# Nanobody replacements against methylmalonyl-CoA epimerase

The target is a bacterial methylmalonyl-CoA epimerase: MKLHHVGIAVQDMERALAPFRMLGLQESERGTMDNLAISMVQAGESRLEFLQPLGQGPVQRFLERRGAGIHHLAFATPDIEAALDRLKQQGAELIDKRPHRGFGGHLVAFIHPRSFAGLLVELVEVKQEGGSAIESETET

The starting nanobody binder, numbered sequentially along its chain: EVQLVESGGGLVQTGDSLRLSCAASGSLFSIYPAAWFRQAPGKQRELVARVEVDGSAEYADFAKVRFTISRDTAKQTVYLQMSSLRPEDTAVYYCAVETDMRYYWGQGTQVTVSS

Here is the predicted structure of the unmutated complex.
Amino acid sequence: MKLHHVGIAVQDMERALAPFRMLGLQESERGTMDNLAISMVQAGESRLEFLQPLGQGPVQRFLERRGAGIHHLAFATPDIEAALDRLKQQGAELIDKRPHRGFGGHLVAFIHPRSFAGLLVELVEVKQEGGSAIESETET
Amino acid sequence: EVQLVESGGGLVQTGDSLRLSCAASGSLFSIYPAAWFRQAPGKQRELVARVEVDGSAEYADFAKVRFTISRDTAKQTVYLQMSSLRPEDTAVYYCAVETDMRYYWGQGTQVTVSS
Repeated sequence: MKLHHVGIAVQDMERALAPFRMLGLQESERGTMDNLAISMVQAGESRLEFLQPLGQGPVQRFLERRGAGIHHLAFATPDIEAALDRLKQQGAELIDKRPHRGFGGHLVAFIHPRSFAGLLVELVEVKQEGGSAIESETET
Repeated sequence: EVQLVESGGGLVQTGDSLRLSCAASGSLFSIYPAAWFRQAPGKQRELVARVEVDGSAEYADFAKVRFTISRDTAKQTVYLQMSSLRPEDTAVYYCAVETDMRYYWGQGTQVTVSS
């Protein structure tokens, strides 16, 4: 699997993004989901995912307890259900036994931090594009 | 999938007490806070009480005096003791685990308080 993104919790999106623009890193996507403002910054083949809470909730409580910083690691897989099955067979404890839609419409699933040395790990499904894909379908 | 199963709801009278229980499959209550929320018809889901892994608790203003949240980590269970119930406490009560990214919810248990 490849590293898809590093999730970063922040209090102020624009203040957080400014230093990374100084490194020449470009924002590739912005939106909102689950009462979070989210910005993706492309960093080579990986991304930085900035999370700013827009009100009370788990990311706001994370900021209160730990301050701004790295929140989770996400890894890309072409087949998230197969990856989850393999992890379960190898003794990993899953938070999400089945994937759900995350930011950008990708299927995602979280793994229990106990299985990854206390780190919150996410799997993100990234299908490979076929040569004849139609707009309403994803090909592997 | 996190599975949270609430129990203990029902129909009670004003002034009664009721104890809600929430059992988790897996060990999420070992590392994440647990909470009770409620949702009355036509209203938004609201926090009732929240308990940290170390046992410290936080309450909504309406719950501070009348409700107690507690947890048993060995059983992966969280409780809400409700006393002096009022008709305005009528709602579906949801157990939640507060991971770092999102809440994971149970299916809810109905509490109905009649006059």

All structures and outcomes here are computed rather than measured, so real binding may differ.

## Round 1: I31->L + D100->E

Is I31->L + D100->E predicted to enhance affinity, reduce it or leave it unchanged? To enhance it, and this variant becomes the parent sequence.

In CDR1, L31 keeps contact with target H112 and trades P113 for E93. In CDR3, E100 retains the backbone hydrogen bond to target H71 but gives up F62 and the R65 salt bridge, resting instead against P113 and L120. Glutamate's extra reach may help, though neither replacement is tested alone.

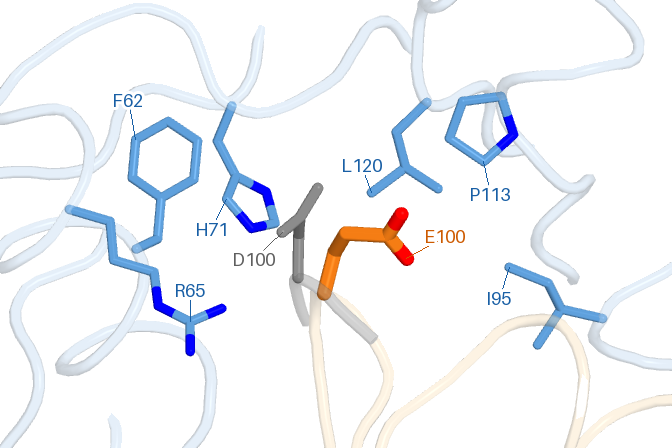
D100->E near target R65, H71, P113 and L120, with the old side chain gray, the new one orange and target residues blue. Only one of the repeated predictions is pictured each time, with dashes for its possible hydrogen bonds; the text follows the consensus of the predictions, so the two can differ.

## Round 2: T99->G

Does T99->G weaken the modelled interaction? Yes, so the parent sequence stays.

T99 in CDR3 only grazes target P58 and I95. Glycine loses the I95 contact, and neighbouring E100 leaves target P113. A more flexible backbone may hold the loop less firmly.

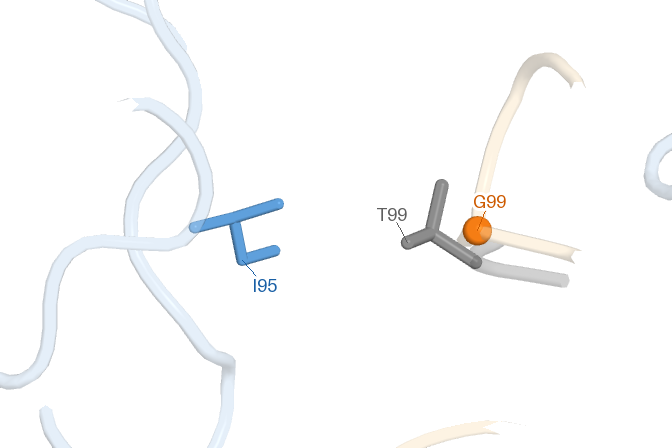
T99->G beside target I95.

## Round 3: E58->D + T99->L

Which is predicted to bind more strongly, E58->D + T99->L or the parent sequence? They look equivalent, and the parent is retained.

Shortening the acid at CDR2 position 58 removes only a faint contact with target R61. L99 brushes target P58 and I95 as threonine does, so its added bulk finds little to grip.

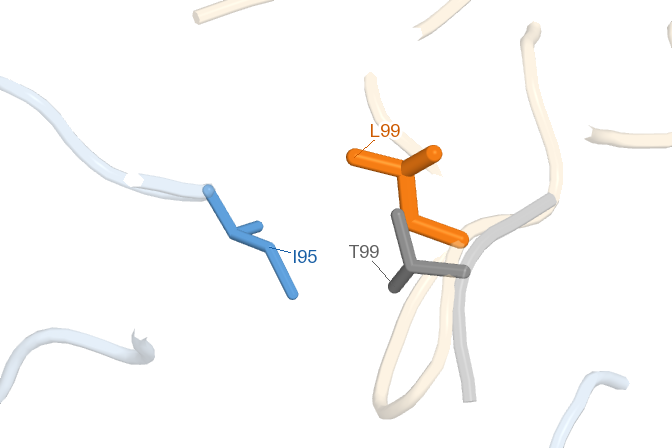
T99->L beside target I95.

## Round 4: R50->Q + E52->D

With R50->Q + E52->D, does the binder become less sticky toward the target? No, it is predicted to be about equally sticky, and the parent sequence stands.

In CDR2, R50 lies near the like charges of target R61 and R65, while E52 forms salt bridges with them. Neither new residue keeps a steady contact. Lost repulsion may offset lost attraction.

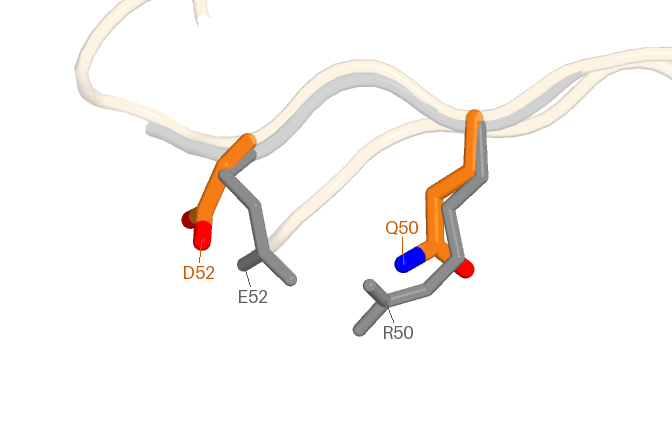
R50->Q + E52->D, with the old binder laid onto the new pose and no target residue close enough to draw.

## Round 5: T99->I + M101->F

If you tried T99->I + M101->F, what would you anticipate? A steep decline in predicted binding, so the pair is discarded.

The model cannot place this variant reliably. In the parent sequence, T99 is peripheral, while CDR3's M101 nestles against target L51, H71, H72 and F110. A rigid ring may not fit where flexible methionine does, but I99 could also be responsible.

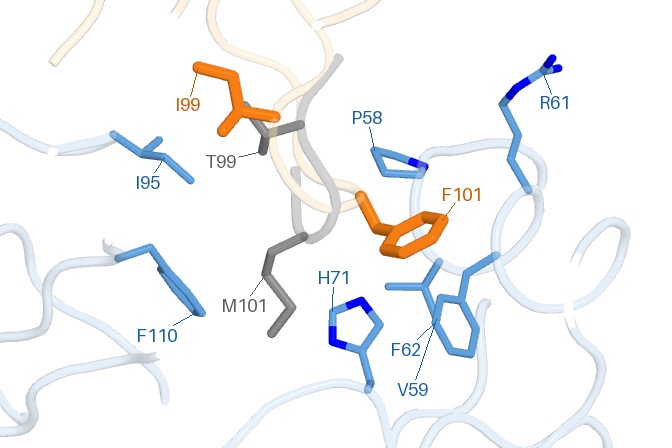
T99->I + M101->F laid onto the earlier design's pose, near target P58, H71, I95 and F110.

## Round 6: S30->R + R102->F

Does S30->R + R102->F do anything to binding? Yes, it strengthens predicted binding, giving a new parent sequence.

CDR1 position 30 has no lasting target contact before or after. In CDR3, R102 hydrogen-bonds to and leans on target H100, whereas F102 lies against D34, H100 and F110. An aromatic ring plausibly suits these target rings, although R30 may contribute indirectly.

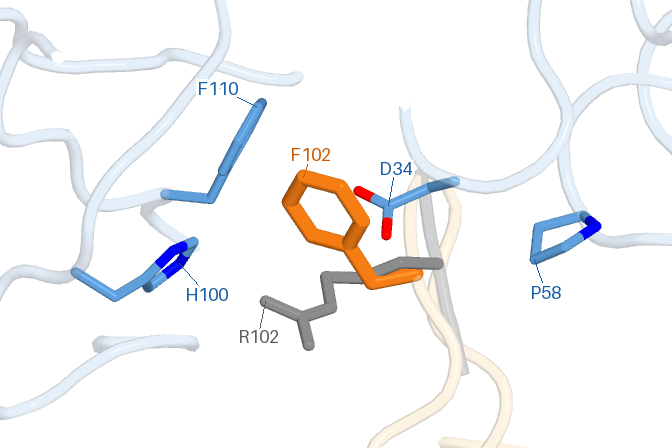
R102->F among target D34, H100 and F110.

## Round 7: R50->G + Y104->F

How would you categorise the expected effect of R50->G + Y104->F? Affinity-reducing, so the parent sequence is kept.

G50 loses contact with target R61. In CDR3, F104 still touches target I95 but lacks the hydroxyl for tyrosine's hydrogen bond to D96. That bond may matter, or glycine may loosen CDR2.

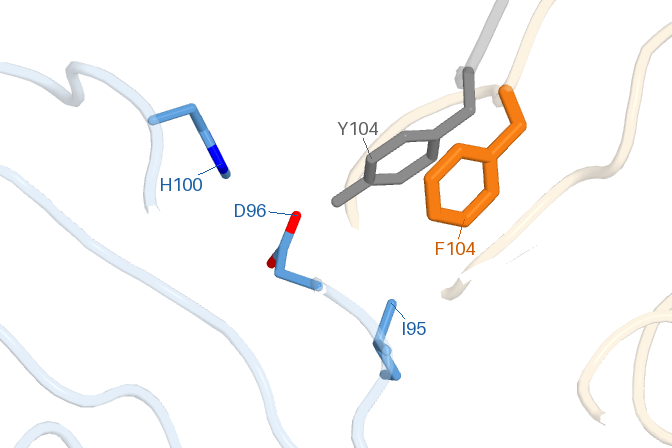
Y104->F near target I95, D96 and H100.

## Round 8: Y103->G

Does Y103->G weaken the interaction? Yes, the predicted loss is large, and the replacement is dropped.

Y103 in CDR3 covers target G57 and P58, whereas glycine only skims P58. Binder E58 and E98 also lose their salt bridges to target R61, and Y104 leaves target I95. The ring probably supplies packing and steadies the surrounding interface.

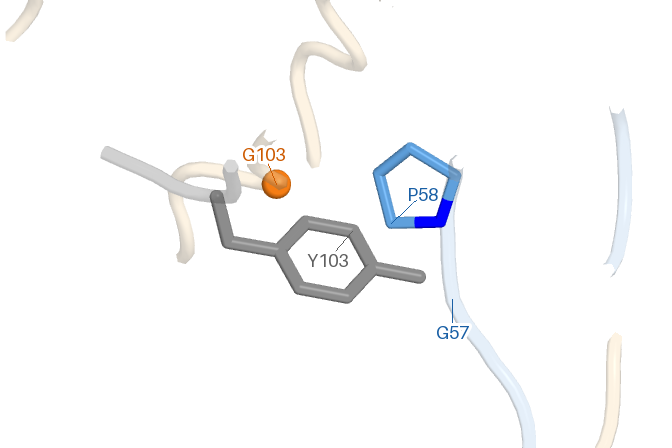
Y103->G beside target G57 and P58.

## Round 9: L28->P + E58->P

Rank L28->P + E58->P against the parent sequence: which binds more strongly? The parent, in the prediction, so it remains.

L28 in CDR1 makes a hydrophobic contact with target I95, while proline just grazes L94 and I95. The proline at binder position 58 gives up a salt bridge to target R61. Either loss, or proline's backbone constraint, could explain the decline.

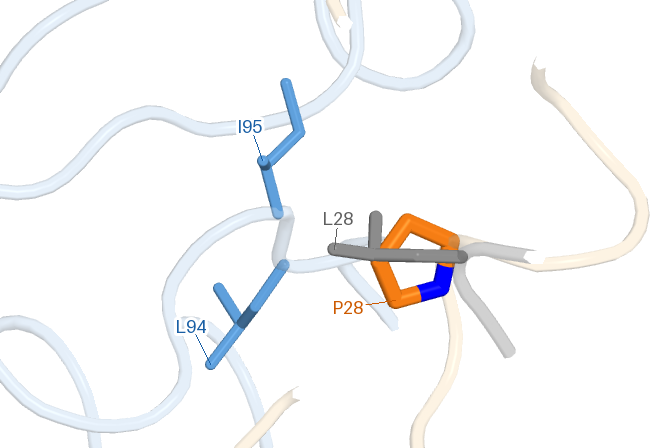
L28->P near target L94 and I95.

## Round 10: T99->W + Y104->N

Does T99->W + Y104->N make the binder less sticky? Yes, it is predicted to be far less sticky and is set aside.

No dependable binding arrangement emerges. Tryptophan may crowd a spot that accepts threonine or leucine, and asparagine lacks the ring that Y104 lays against target I95. Their effects cannot be separated.

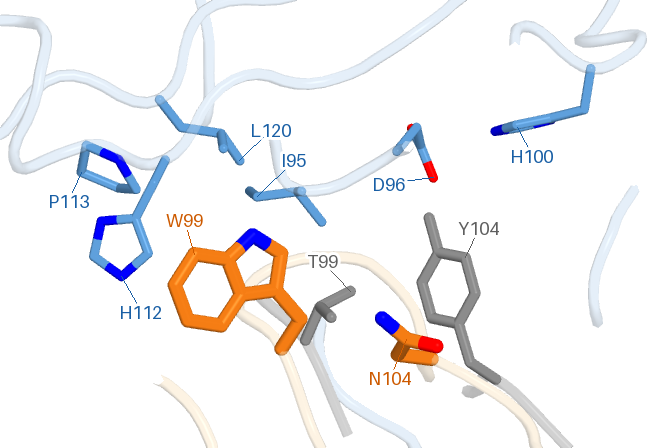
T99->W + Y104->N near target I95, D96, H112 and P113.

## Round 11: L28->Y + R50->P

What would you expect from trying L28->Y + R50->P? A large decline in modelled binding, leaving the parent sequence in place.

Y28 touches target I95 as leucine does. P50 loses contact with target R61, and binder E58's salt bridge to R61 disappears. Proline may distort the start of CDR2, though the larger Y28 cannot be cleared.

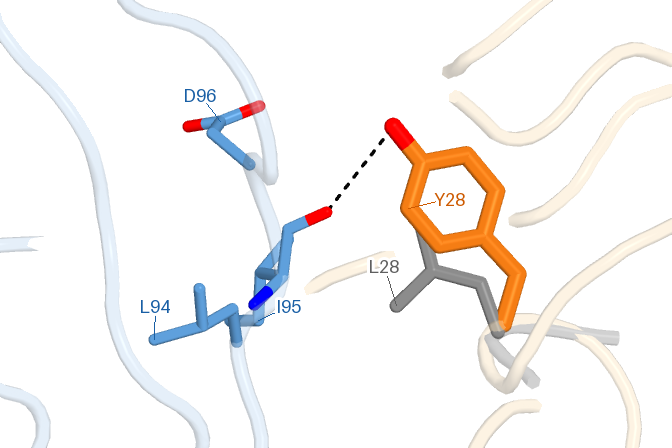
L28->Y near target L94, I95 and D96.

## Round 12: A34->V

Does A34->V affect binding at all? Yes, predicted binding strengthens, and this becomes the parent sequence.

Neither alanine nor valine at this CDR1 position steadily touches the target. Binder E52 gains a salt bridge to target R61, but that also appears in losing variants, so contacts do not explain the gain. Valine might support the loops from within.

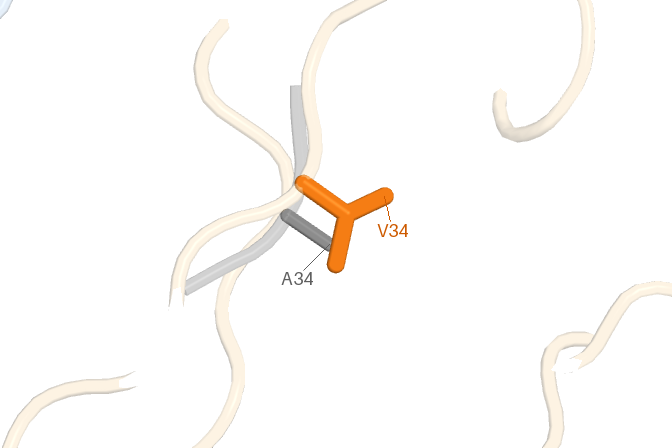
A34->V, with no target residue close enough to draw.

## Round 13: E98->G + Y104->P

Is E98->G + Y104->P affinity-enhancing, affinity-reducing or neutral? Strongly affinity-reducing in the model, so it is not carried forward.

The variant's placement is uncertain. In the parent sequence, CDR3's E98 rests on target P58 and pairs with R61, while Y104 engages target I95 and D96. Glycine and proline remove those side chains and may also reshape the loop.

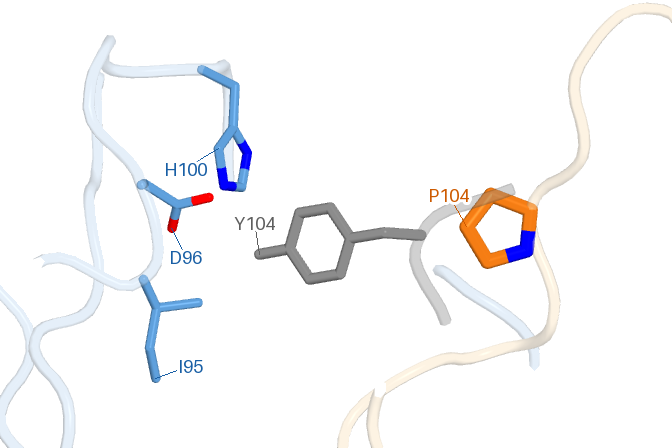
E98->G + Y104->P at position 104, laid onto the earlier design's pose near target I95, D96 and H100.

## Round 14: R50->K + Y103->W

Does R50->K + Y103->W weaken the predicted interaction? Yes, and the parent sequence is unchanged.

K50 keeps a positive charge near target R61 without arginine's packing. W103 holds target P58 but loses G57, and framework E1 loses its contacts with target I95 and K97. The larger ring may shift the binder, though lysine could share responsibility.

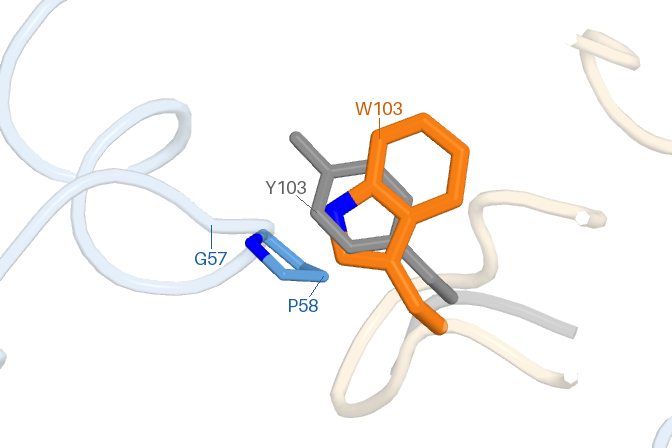
Y103->W beside target G57 and P58.

## Round 15: F102->I

Which binds more strongly, F102->I or the parent sequence? The parent is predicted to be much stronger and is kept.

Isoleucine still touches target D34 but loses H100 and F110. This single replacement suggests that hydrophobicity is not enough here: the site seems to need a flat ring's shape and reach.

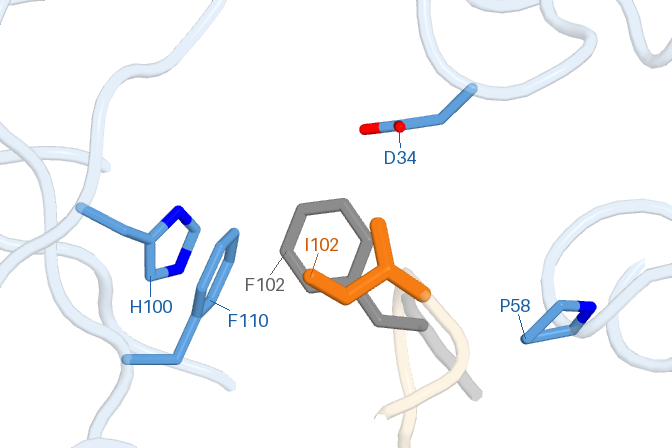
F102->I among target D34, H100 and F110.

## Round 16: L31->W

With L31->W, does the binder become less sticky? No, its predicted stickiness is about the same, so leucine stays.

W31 keeps target E93 and H112 and exchanges R114 for L94, while binder S27 loses its hydrogen bond to E93. The site appears to accept bulk without rewarding it.

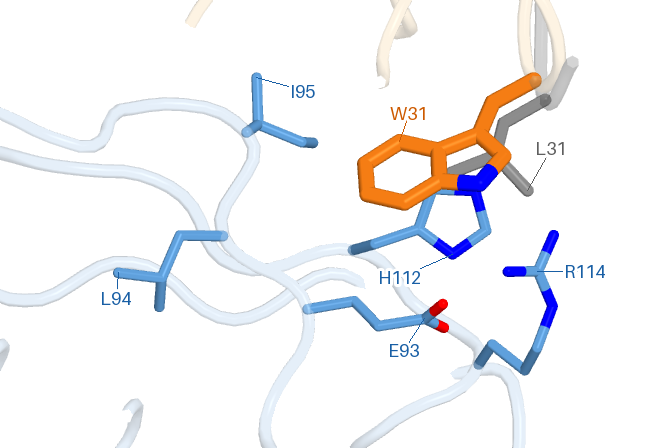
L31->W near target E93, L94, H112 and R114.

## What the predictions favor

The best design carries I31->L + D100->E + S30->R + R102->F + A34->V and is predicted to bind far better than the starting nanobody: EVQLVESGGGLVQTGDSLRLSCAASGSLFRLYPVAWFRQAPGKQRELVARVEVDGSAEYADFAKVRFTISRDTAKQTVYLQMSSLRPEDTAVYYCAVETEMFYYWGQGTQVTVSS

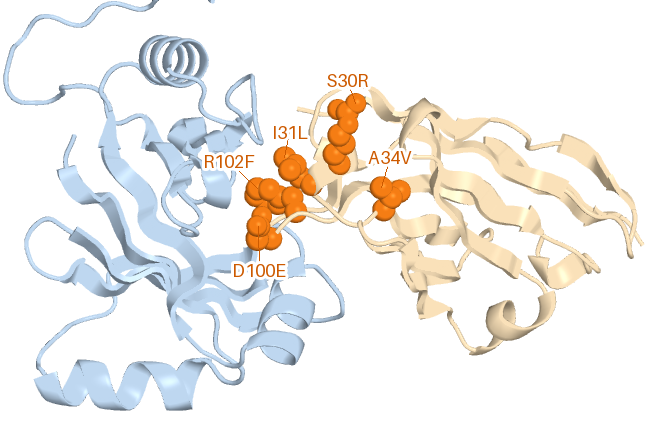
The final complex, with the target pale blue, the binder pale orange and side chains that differ from the start as orange spheres.

The predictions favor an interface carried by CDR3. The clearest evidence is for an aromatic ring at binder position 102, against target H100 and F110, and for Y103 over target G57 and P58. Paired replacements give less certain support to acidic E98 beside target R61, E100 reaching P113 and L120, flexible M101 against L51, H71 and F110, and Y104 spanning I95 and D96.

In CDR1, the favored design has L28 on target I95, leucine or tryptophan at position 31 beside H112, and V34 away from the interface. CDR2 appears more forgiving, since its charged contacts with target R61 and R65 can be removed together at little predicted cost.

The predictions argue against losing the rings at binder positions 102 and 103 or placing glycine at 99. Every variant that introduces glycine or proline fares worse, as does every one that replaces Y104, although most of these carry a second replacement.